User: What is the target, and where does the antibody sit on it?

Expert: It is a probable cobalt-precorrin-6B C(15)-methyltransferase (decarboxylating) from Methanosarcinales. The site covers a helix, the neighbouring strand and nearby loops.

User: Here is the target: MSEIVSVSGGPTKPEIIAVSLSKLGLQDGDRFADVGCGTGSVSIEAARIARNLTIYAIDARKEALLATEANFKSFGIENARVLAGEASELLGSGGSIDSIDCAFVGGTKNIDAILEKLVEKKTRSIVVNAVRIETVVRTIEAMKKLGIFDEVVHISVSRSAPIAGETMFKPENPVYIVVGKKQA

And the starting Fv, numbered sequentially along each chain: VH: EVQLVESGGGLVQPGGSLRLSCAASGFTLSFNNMHWVRQAPGKGLEWVASIRPYFDYTSYADSVKGRFTISADTSKNTAYLQMNSLRAEDTAVYYCARLGGPKGEHIVFTFGTGFAYWGQGTLVTVSS VL: DIQMTQSPSSLSASVGDRVTITCRASQSIYRYFAWYQQKPGKAPKLLIYSADKLESGVPSRFSGSRSGTDFTLTISSLQPEDFATYYCQQSRKPPYTFGQGTKVEIK

Computed backbone of the complex, before any changes:
């Protein structure tokens, strides 16, 4: 009977998490940033598929930070730090974050600055989840400018729901998964 | 180096008031936590109150709720315990304590810690 | 409230003995659990956090373990400086309750 403590907007959907983490290519021992962590659901699932992660969960919203804390406690997440503030500032020089191997970005405010800081930290793999076309285009352009753009994946999910004792599919909002990789 | 220094203990009559201070150094209180733990003479440890200034969050043991108020002045990096309507059973050494973890600003939570830092304690005696 | 039941309340042992102290939580606290040592006139000292992780500077003769809601502190070879009172504590949710303590006396 595991339940996720929710925040406004709810947790990232399981299919979106699965594809996002697949594109990240997490390895055991990675230093993982969850930017705009919300409920912490992406980090929780990351910890299930890779061992010995160092997790940095970042959000500016107090409700999100408290929800992430509660959910990490419920799922026994260890070796995690929850950070309050705007991600590009926290990823900057002199911050509490040494280096990042992989990053998931669910909060796209200041996306240009966030991507610049992640590249400065020599991040191997970055995934950005976006729903607005303008954000997707801006993210693609920023990644190309930084020399890290890899691909975009468009995900549309329809989920079963009951109707009059029978089943129908209820579509969910599509998500664009923008993938950046450090070049060799 | 993290240091916690309590002050403000002393002798007070039942029904009286006293304010304890916990001066912190080596970390920024505004993003962190502070706890008061007391120990009556010859007795065990009793958690009293907690504050997390970033979240405006306080919590209290039932034995002190309504009588004690924990607060923080983040500009002075100091936590306080205002104790009102004091009773004989409030007689104890009062410690301030902080969870372990990094000293960095903006880290509001680090998992897998206990009370790693303690002050020296300050004695409060409630007696006629 | 989460109750922490510690046993024994006291024990006597000789230098070199293996000493075991137990603590039971009244409900699930996962690994939000710590052991403390306190010597007379001193503040408590953190020994074990996260149920089984040794705090920096604590001798390796101390260890912790967990089975469900049962927690154990073991001193593998008791030393004269281990004379103290030991407390368990849960940190899952307020009130952050302590066990009543175990006084360890060296014979």

How are mutants judged?

Expert: Each is compared with the reference, the best design so far. Structures and outcomes alike are computed, not measured.

User: VH Phe55 rests against the target's Lys62, Leu65 and Leu66. VH Phe109 touches Glu69, Lys73 and Val82, pairing backbones with Val82. Would VH F55I+F109P outcompete the reference?

Expert: No, it is predicted to lose heavily. No reliable bound arrangement emerges. Proline lacks the amide hydrogen used in strand pairing, a plausible cause, though Ile55 may contribute.

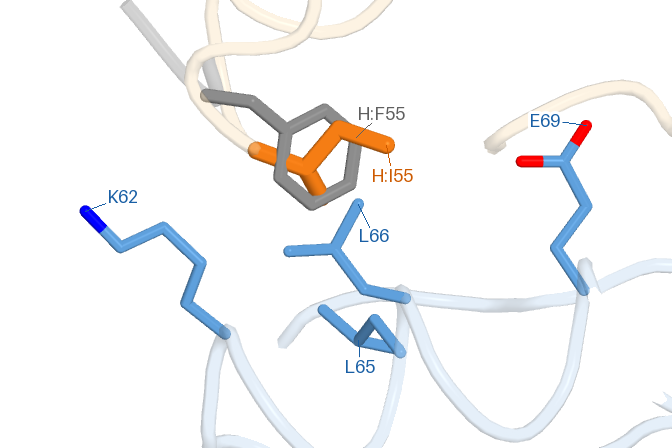
VH F55I near the target's Lys62, Leu65, Leu66 and Glu69, with the old side chain gray, the new one orange and target residues blue. Each close-up shows one of several predicted models, with close polar atoms joined by dashes; only those that persist from model to model count as bonds in the text.

User: VH Pro102 lies against the target's Arg81. How would you categorise P102H?

Expert: Affinity-neutral, by prediction. Histidine only grazes Arg81 and Ser96, suggesting that proline's contact matters little.

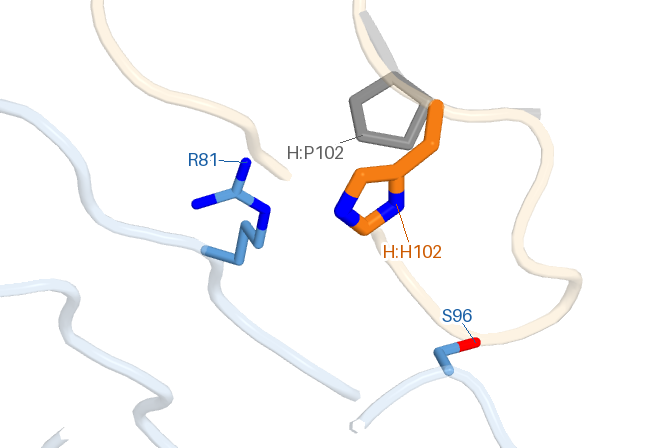
VH P102H with the target's Arg81 and Ser96.

User: VH Val108 touches the target's Val82 and Ala84 and, like Phe109, pairs backbones with Val82. VL Lys53 has no lasting contact. Where does VH V108Q+F109E + VL K53T land?

Expert: Below the reference in the predictions. Both Val82 pairings disappear, as does VH Phe111's with Ala80. Glu109 sits near the target's Glu69, so repulsion may unsettle the loop, though no mutation is isolated.

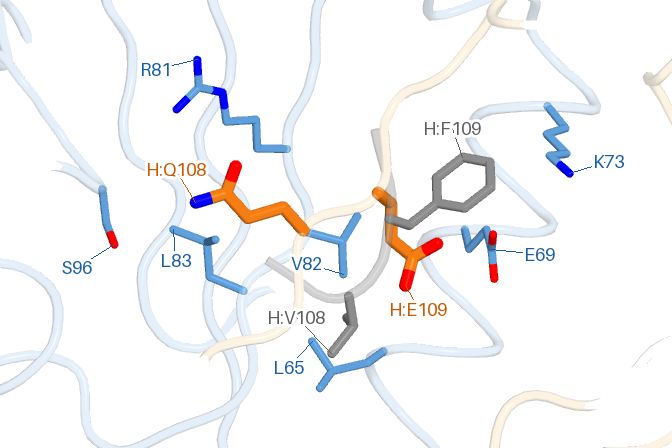
VH V108Q+F109E near the target's Glu69, Lys73 and Val82.

User: VL Ser50 makes no consistent target contact. Is S50H stronger or weaker?

Expert: Neither, it is modelled as about on par. Histidine reaches the target's Glu78, apparently to little benefit.

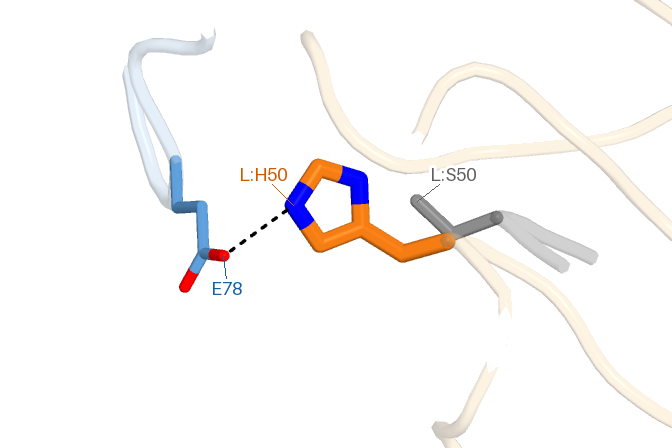
VL S50H with the target's Glu78.

User: VL Arg92 just brushes the target's Lys73. Does binding get worse or better with R92F?

Expert: Better, the predictions say, and this becomes the reference. Phe92 lies against Lys73 and adds a backbone hydrogen bond to it. A ring probably suits lysine's hydrocarbon stem better than another positive charge does.

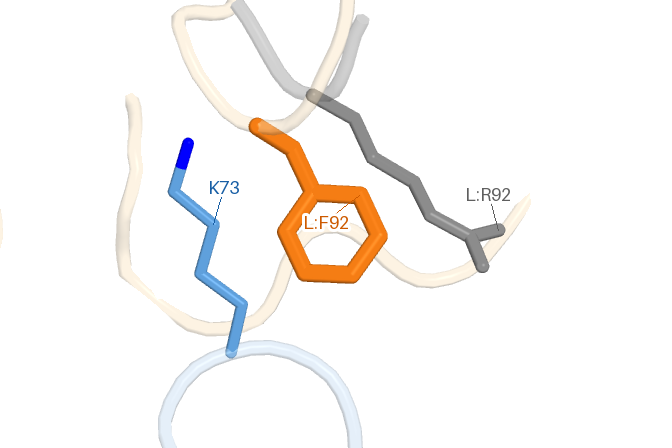
VL R92F with the target's Lys73.

User: VH Arg52 forms a salt bridge with the target's Glu69, and VH Gly104 skims Ser96. Would R52Q+G104D beat the reference?

Expert: Yes, it is predicted to, and both mutations carry forward. Gln52 gives up the bridge, while Asp104 hydrogen-bonds to Ser96's side chain and backbone. That anchor may outweigh the loss, although the two effects cannot be separated.

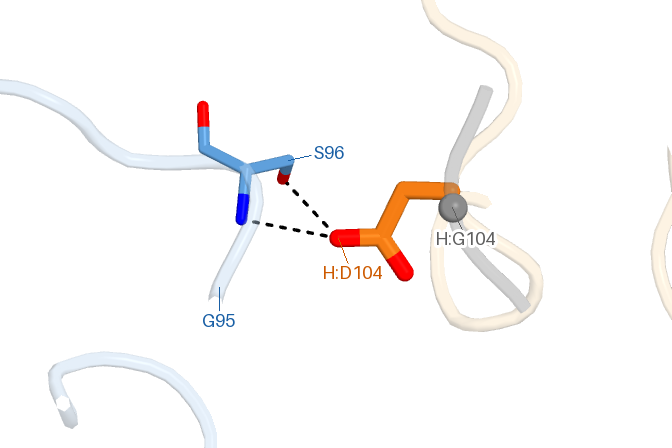
VH G104D with the target's Gly95 and Ser96.

User: VH Phe111 touches the target's Glu69, Phe72, Lys73, Ala80 and Val82, pairing backbones with Ala80. VL Tyr30 contacts Ser74, Phe75 and Gly76; VL Tyr32 contacts Lys73 and Gly76 and hydrogen-bonds to Ile77's backbone. What category fits VH F111L + VL Y30H+Y32F?

Expert: Affinity-enhancing, as computed, so all three join the reference. Leu111 keeps Phe72, Lys73 and Ala80 and extends the pairing to Asn79. His30 retains a hydrogen bond to Ser74's backbone, while Phe32 loses the Ile77 bond. Smaller leucine may let the strands align better, but the credit belongs to the group.

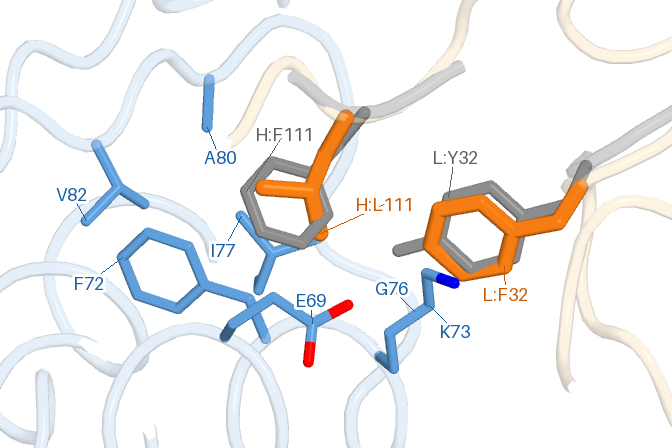
VH F111L + VL Y32F near the target's Phe72, Lys73, Gly76 and Ala80.

User: VH Ile107 sits against the target's Arg81 and Leu83. Where does I107V fall?

Expert: On par with the reference, by prediction. Valine keeps both contacts, so the extra carbon seems dispensable.

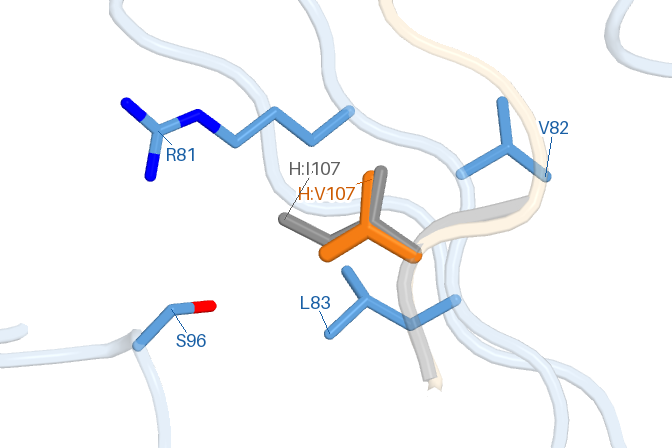
VH I107V with the target's Arg81 and Leu83.

User: VH Val108 now touches the target's Leu65 and Val82, and VL Arg31 forms a salt bridge with Glu78. Is VH V108Q + VL R31M stronger or weaker?

Expert: Much weaker in the model. Gln108 keeps its backbone pairing but trades those side-chain contacts for Ala84. Met31 touches Glu78 without a bridge, and Leu111's pairing with Asn79 goes. Polarity on a hydrophobic patch and the missing charge could both hurt.

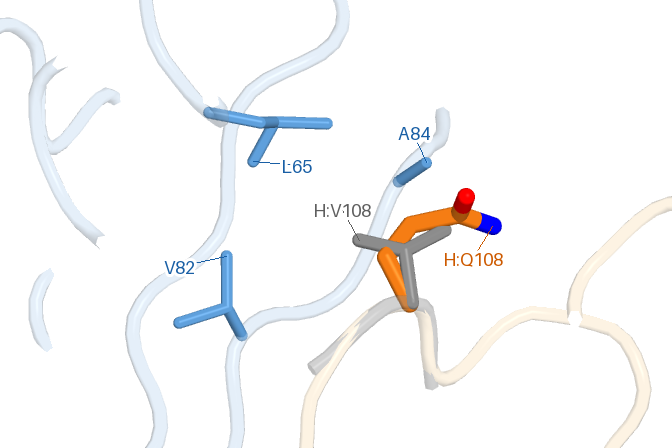
VH V108Q with the target's Leu65, Val82 and Ala84.

User: VH Phe109 currently meets the target's Leu66, Glu69 and Val82. Does F109K make binding worse or better?

Expert: Worse, by prediction, so Phe109 stays. Lysine keeps the backbone pairing and gains a salt bridge with Glu69, but loses Leu66 and approaches the positive Lys73. With opposite charges so close together, this spot probably suits a nonpolar ring better.

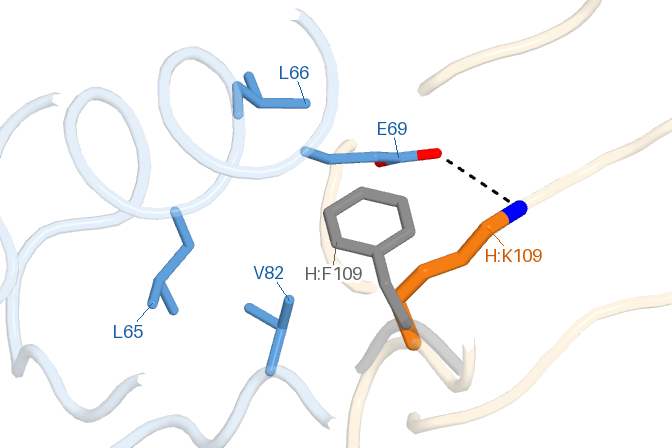
VH F109K with the target's Leu66, Glu69 and Val82.

User: Take that same Phe109, along with VL Ser91, whose backbone hydrogen-bonds to the target's Lys73. Would VH F109Y + VL S91Y outcompete the reference?

Expert: No, it is expected to lose by a wide margin. Tyr91 keeps the bond, but Tyr109 loses Leu66. VH Gly112 gains a backbone pairing with Glu78 as Leu111 loses its own with Asn79. Added bulk may displace the loop, though either tyrosine could be responsible.

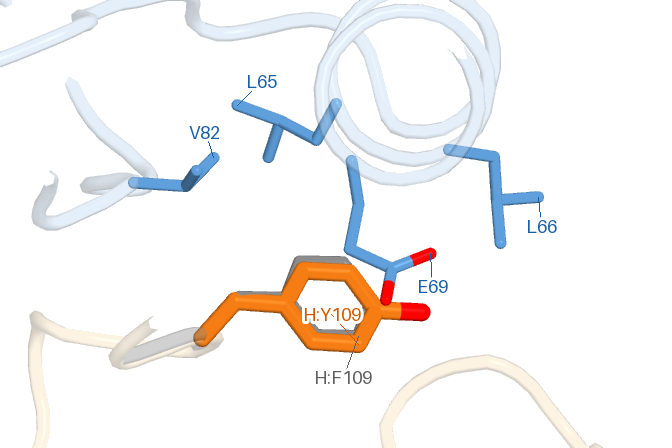
VH F109Y with the target's Leu66, Glu69 and Val82.

User: VH Phe55 still covers the target's Lys62, Leu65 and Leu66. How would you classify F55Y alone?

Expert: Strongly affinity-reducing, as predicted. Tyrosine keeps Lys62 and Leu66 but loses Leu65. The hydrophobic patch may accommodate a hydroxyl poorly, though the contacts hardly explain so large a drop.

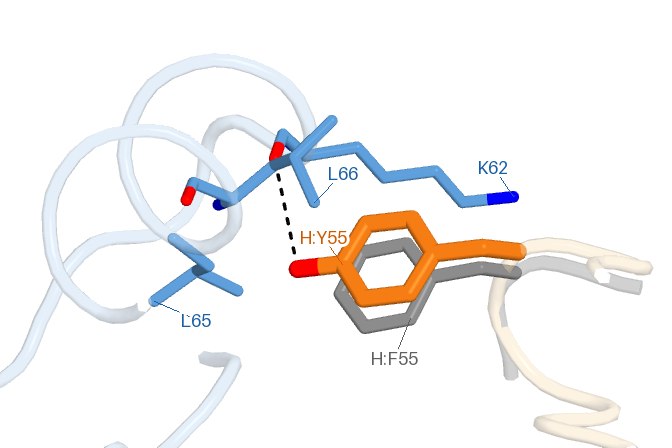
VH F55Y with the target's Lys62, Leu65 and Leu66.

User: VH Leu111 touches the target's Phe72, Lys73 and Ala80, VL Phe32 touches Lys73 and Gly76, and VL Ser50 now hydrogen-bonds to Glu78. Where does VH L111I + VL F32L+S50D land?

Expert: Below the reference, as modelled. Ile111 picks up Glu69 but loses Lys73 and the Asn79 pairing, Leu32 loses Gly76, and Asp50 brings negative charge beside Glu78. Poorer fit and repulsion are both plausible causes.

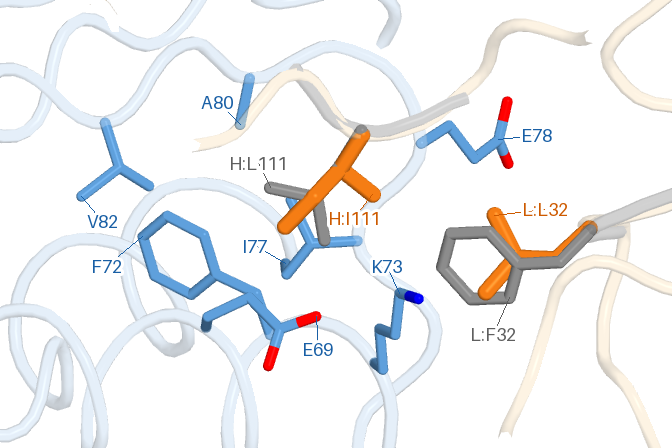
VH L111I + VL F32L near the target's Phe72, Lys73 and Ala80.

User: VH Pro102 remains against the target's Arg81. Is P102E stronger or weaker?

Expert: Neither, the predictions put it about level. Glutamate forms a salt bridge with Arg81 and touches Ser96, but the cost of shedding water may cancel the gain.

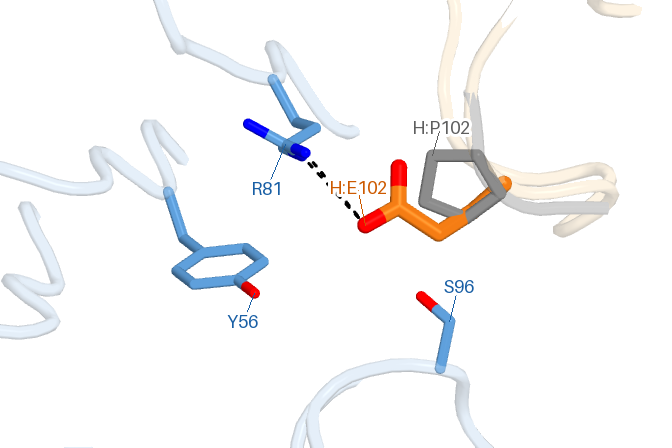
VH P102E with the target's Arg81 and Ser96.

User: VH Phe55 has its three helix contacts, and VH Gly112 grazes the target's Glu78 and Asn79. Is binding worse or better with F55G+G112L?

Expert: Far worse, by prediction. Gly55 makes no lasting contact, and Leu112 meets Glu78 while Leu111's pairing with Asn79 disappears. Removing the ring probably uncovers the helix patch, and Leu112 may also disturb the strand.

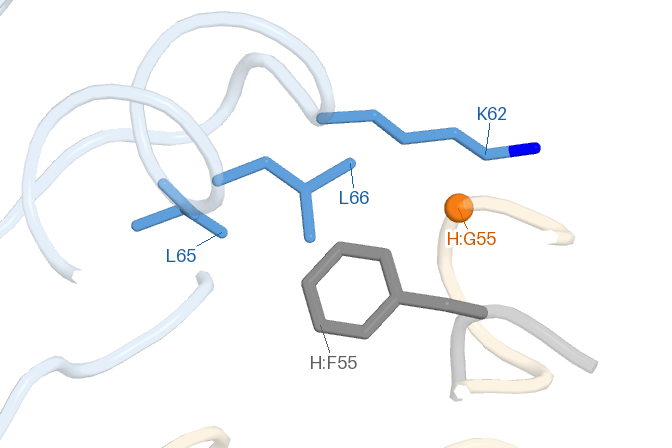
VH F55G with the target's Lys62, Leu65 and Leu66.

User: Which design comes out best overall?

Expert: The one carrying VH R52Q+G104D+F111L and VL Y30H+Y32F+R92F. It is predicted to bind far better than the start, with a confidently modelled interface.

Its sequences are: VH: EVQLVESGGGLVQPGGSLRLSCAASGFTLSFNNMHWVRQAPGKGLEWVASIQPYFDYTSYADSVKGRFTISADTSKNTAYLQMNSLRAEDTAVYYCARLGGPKDEHIVFTLGTGFAYWGQGTLVTVSS VL: DIQMTQSPSSLSASVGDRVTITCRASQSIHRFFAWYQQKPGKAPKLLIYSADKLESGVPSRFSGSRSGTDFTLTISSLQPEDFATYYCQQSFKPPYTFGQGTKVEIK

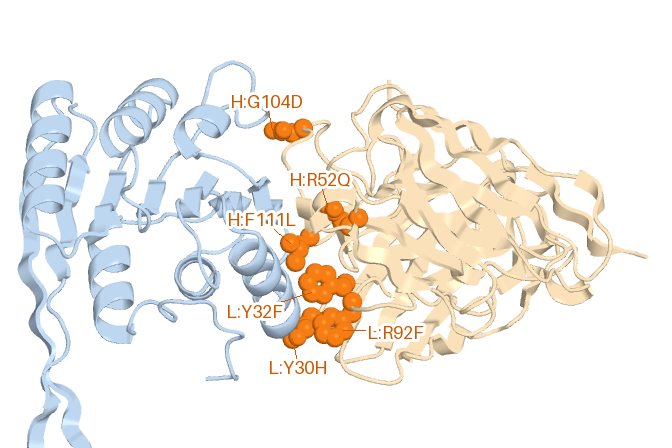
The whole final complex, with the target pale blue, the binder pale orange and side chains that differ from the start as orange spheres.

User: What does this target want from a binder?

Expert: The predictions favor a CDR-H3 that pairs backbones with the target's strand, through VH His106, Val108, Phe109 and Leu111 opposite Ala84, Val82, Ala80 and Asn79. They favor hydrophobic side chains against the helix, especially phenylalanine at VH 55 and 109, with valine at 108 and leucine at 111. VH Asp104 supplies hydrogen bonds to the target's Ser96.

In VL, they favor phenylalanine at 92 and 32 against the target's Lys73, His30 beside Ser74, and positive or hydrogen-bonding partners for Glu78, as Arg31, Lys53 and Ser50 provide. VH 102 tolerates histidine or glutamate, and VH 107 tolerates valine.

The clearest things to avoid are tyrosine at VH 55 and lysine at VH 109. On evidence from combined mutations only, the predictions also disfavor proline in the paired strand, glutamine at VH 108, a smaller side chain at VH 55, and acidic residues facing the target's Glu69 or Glu78.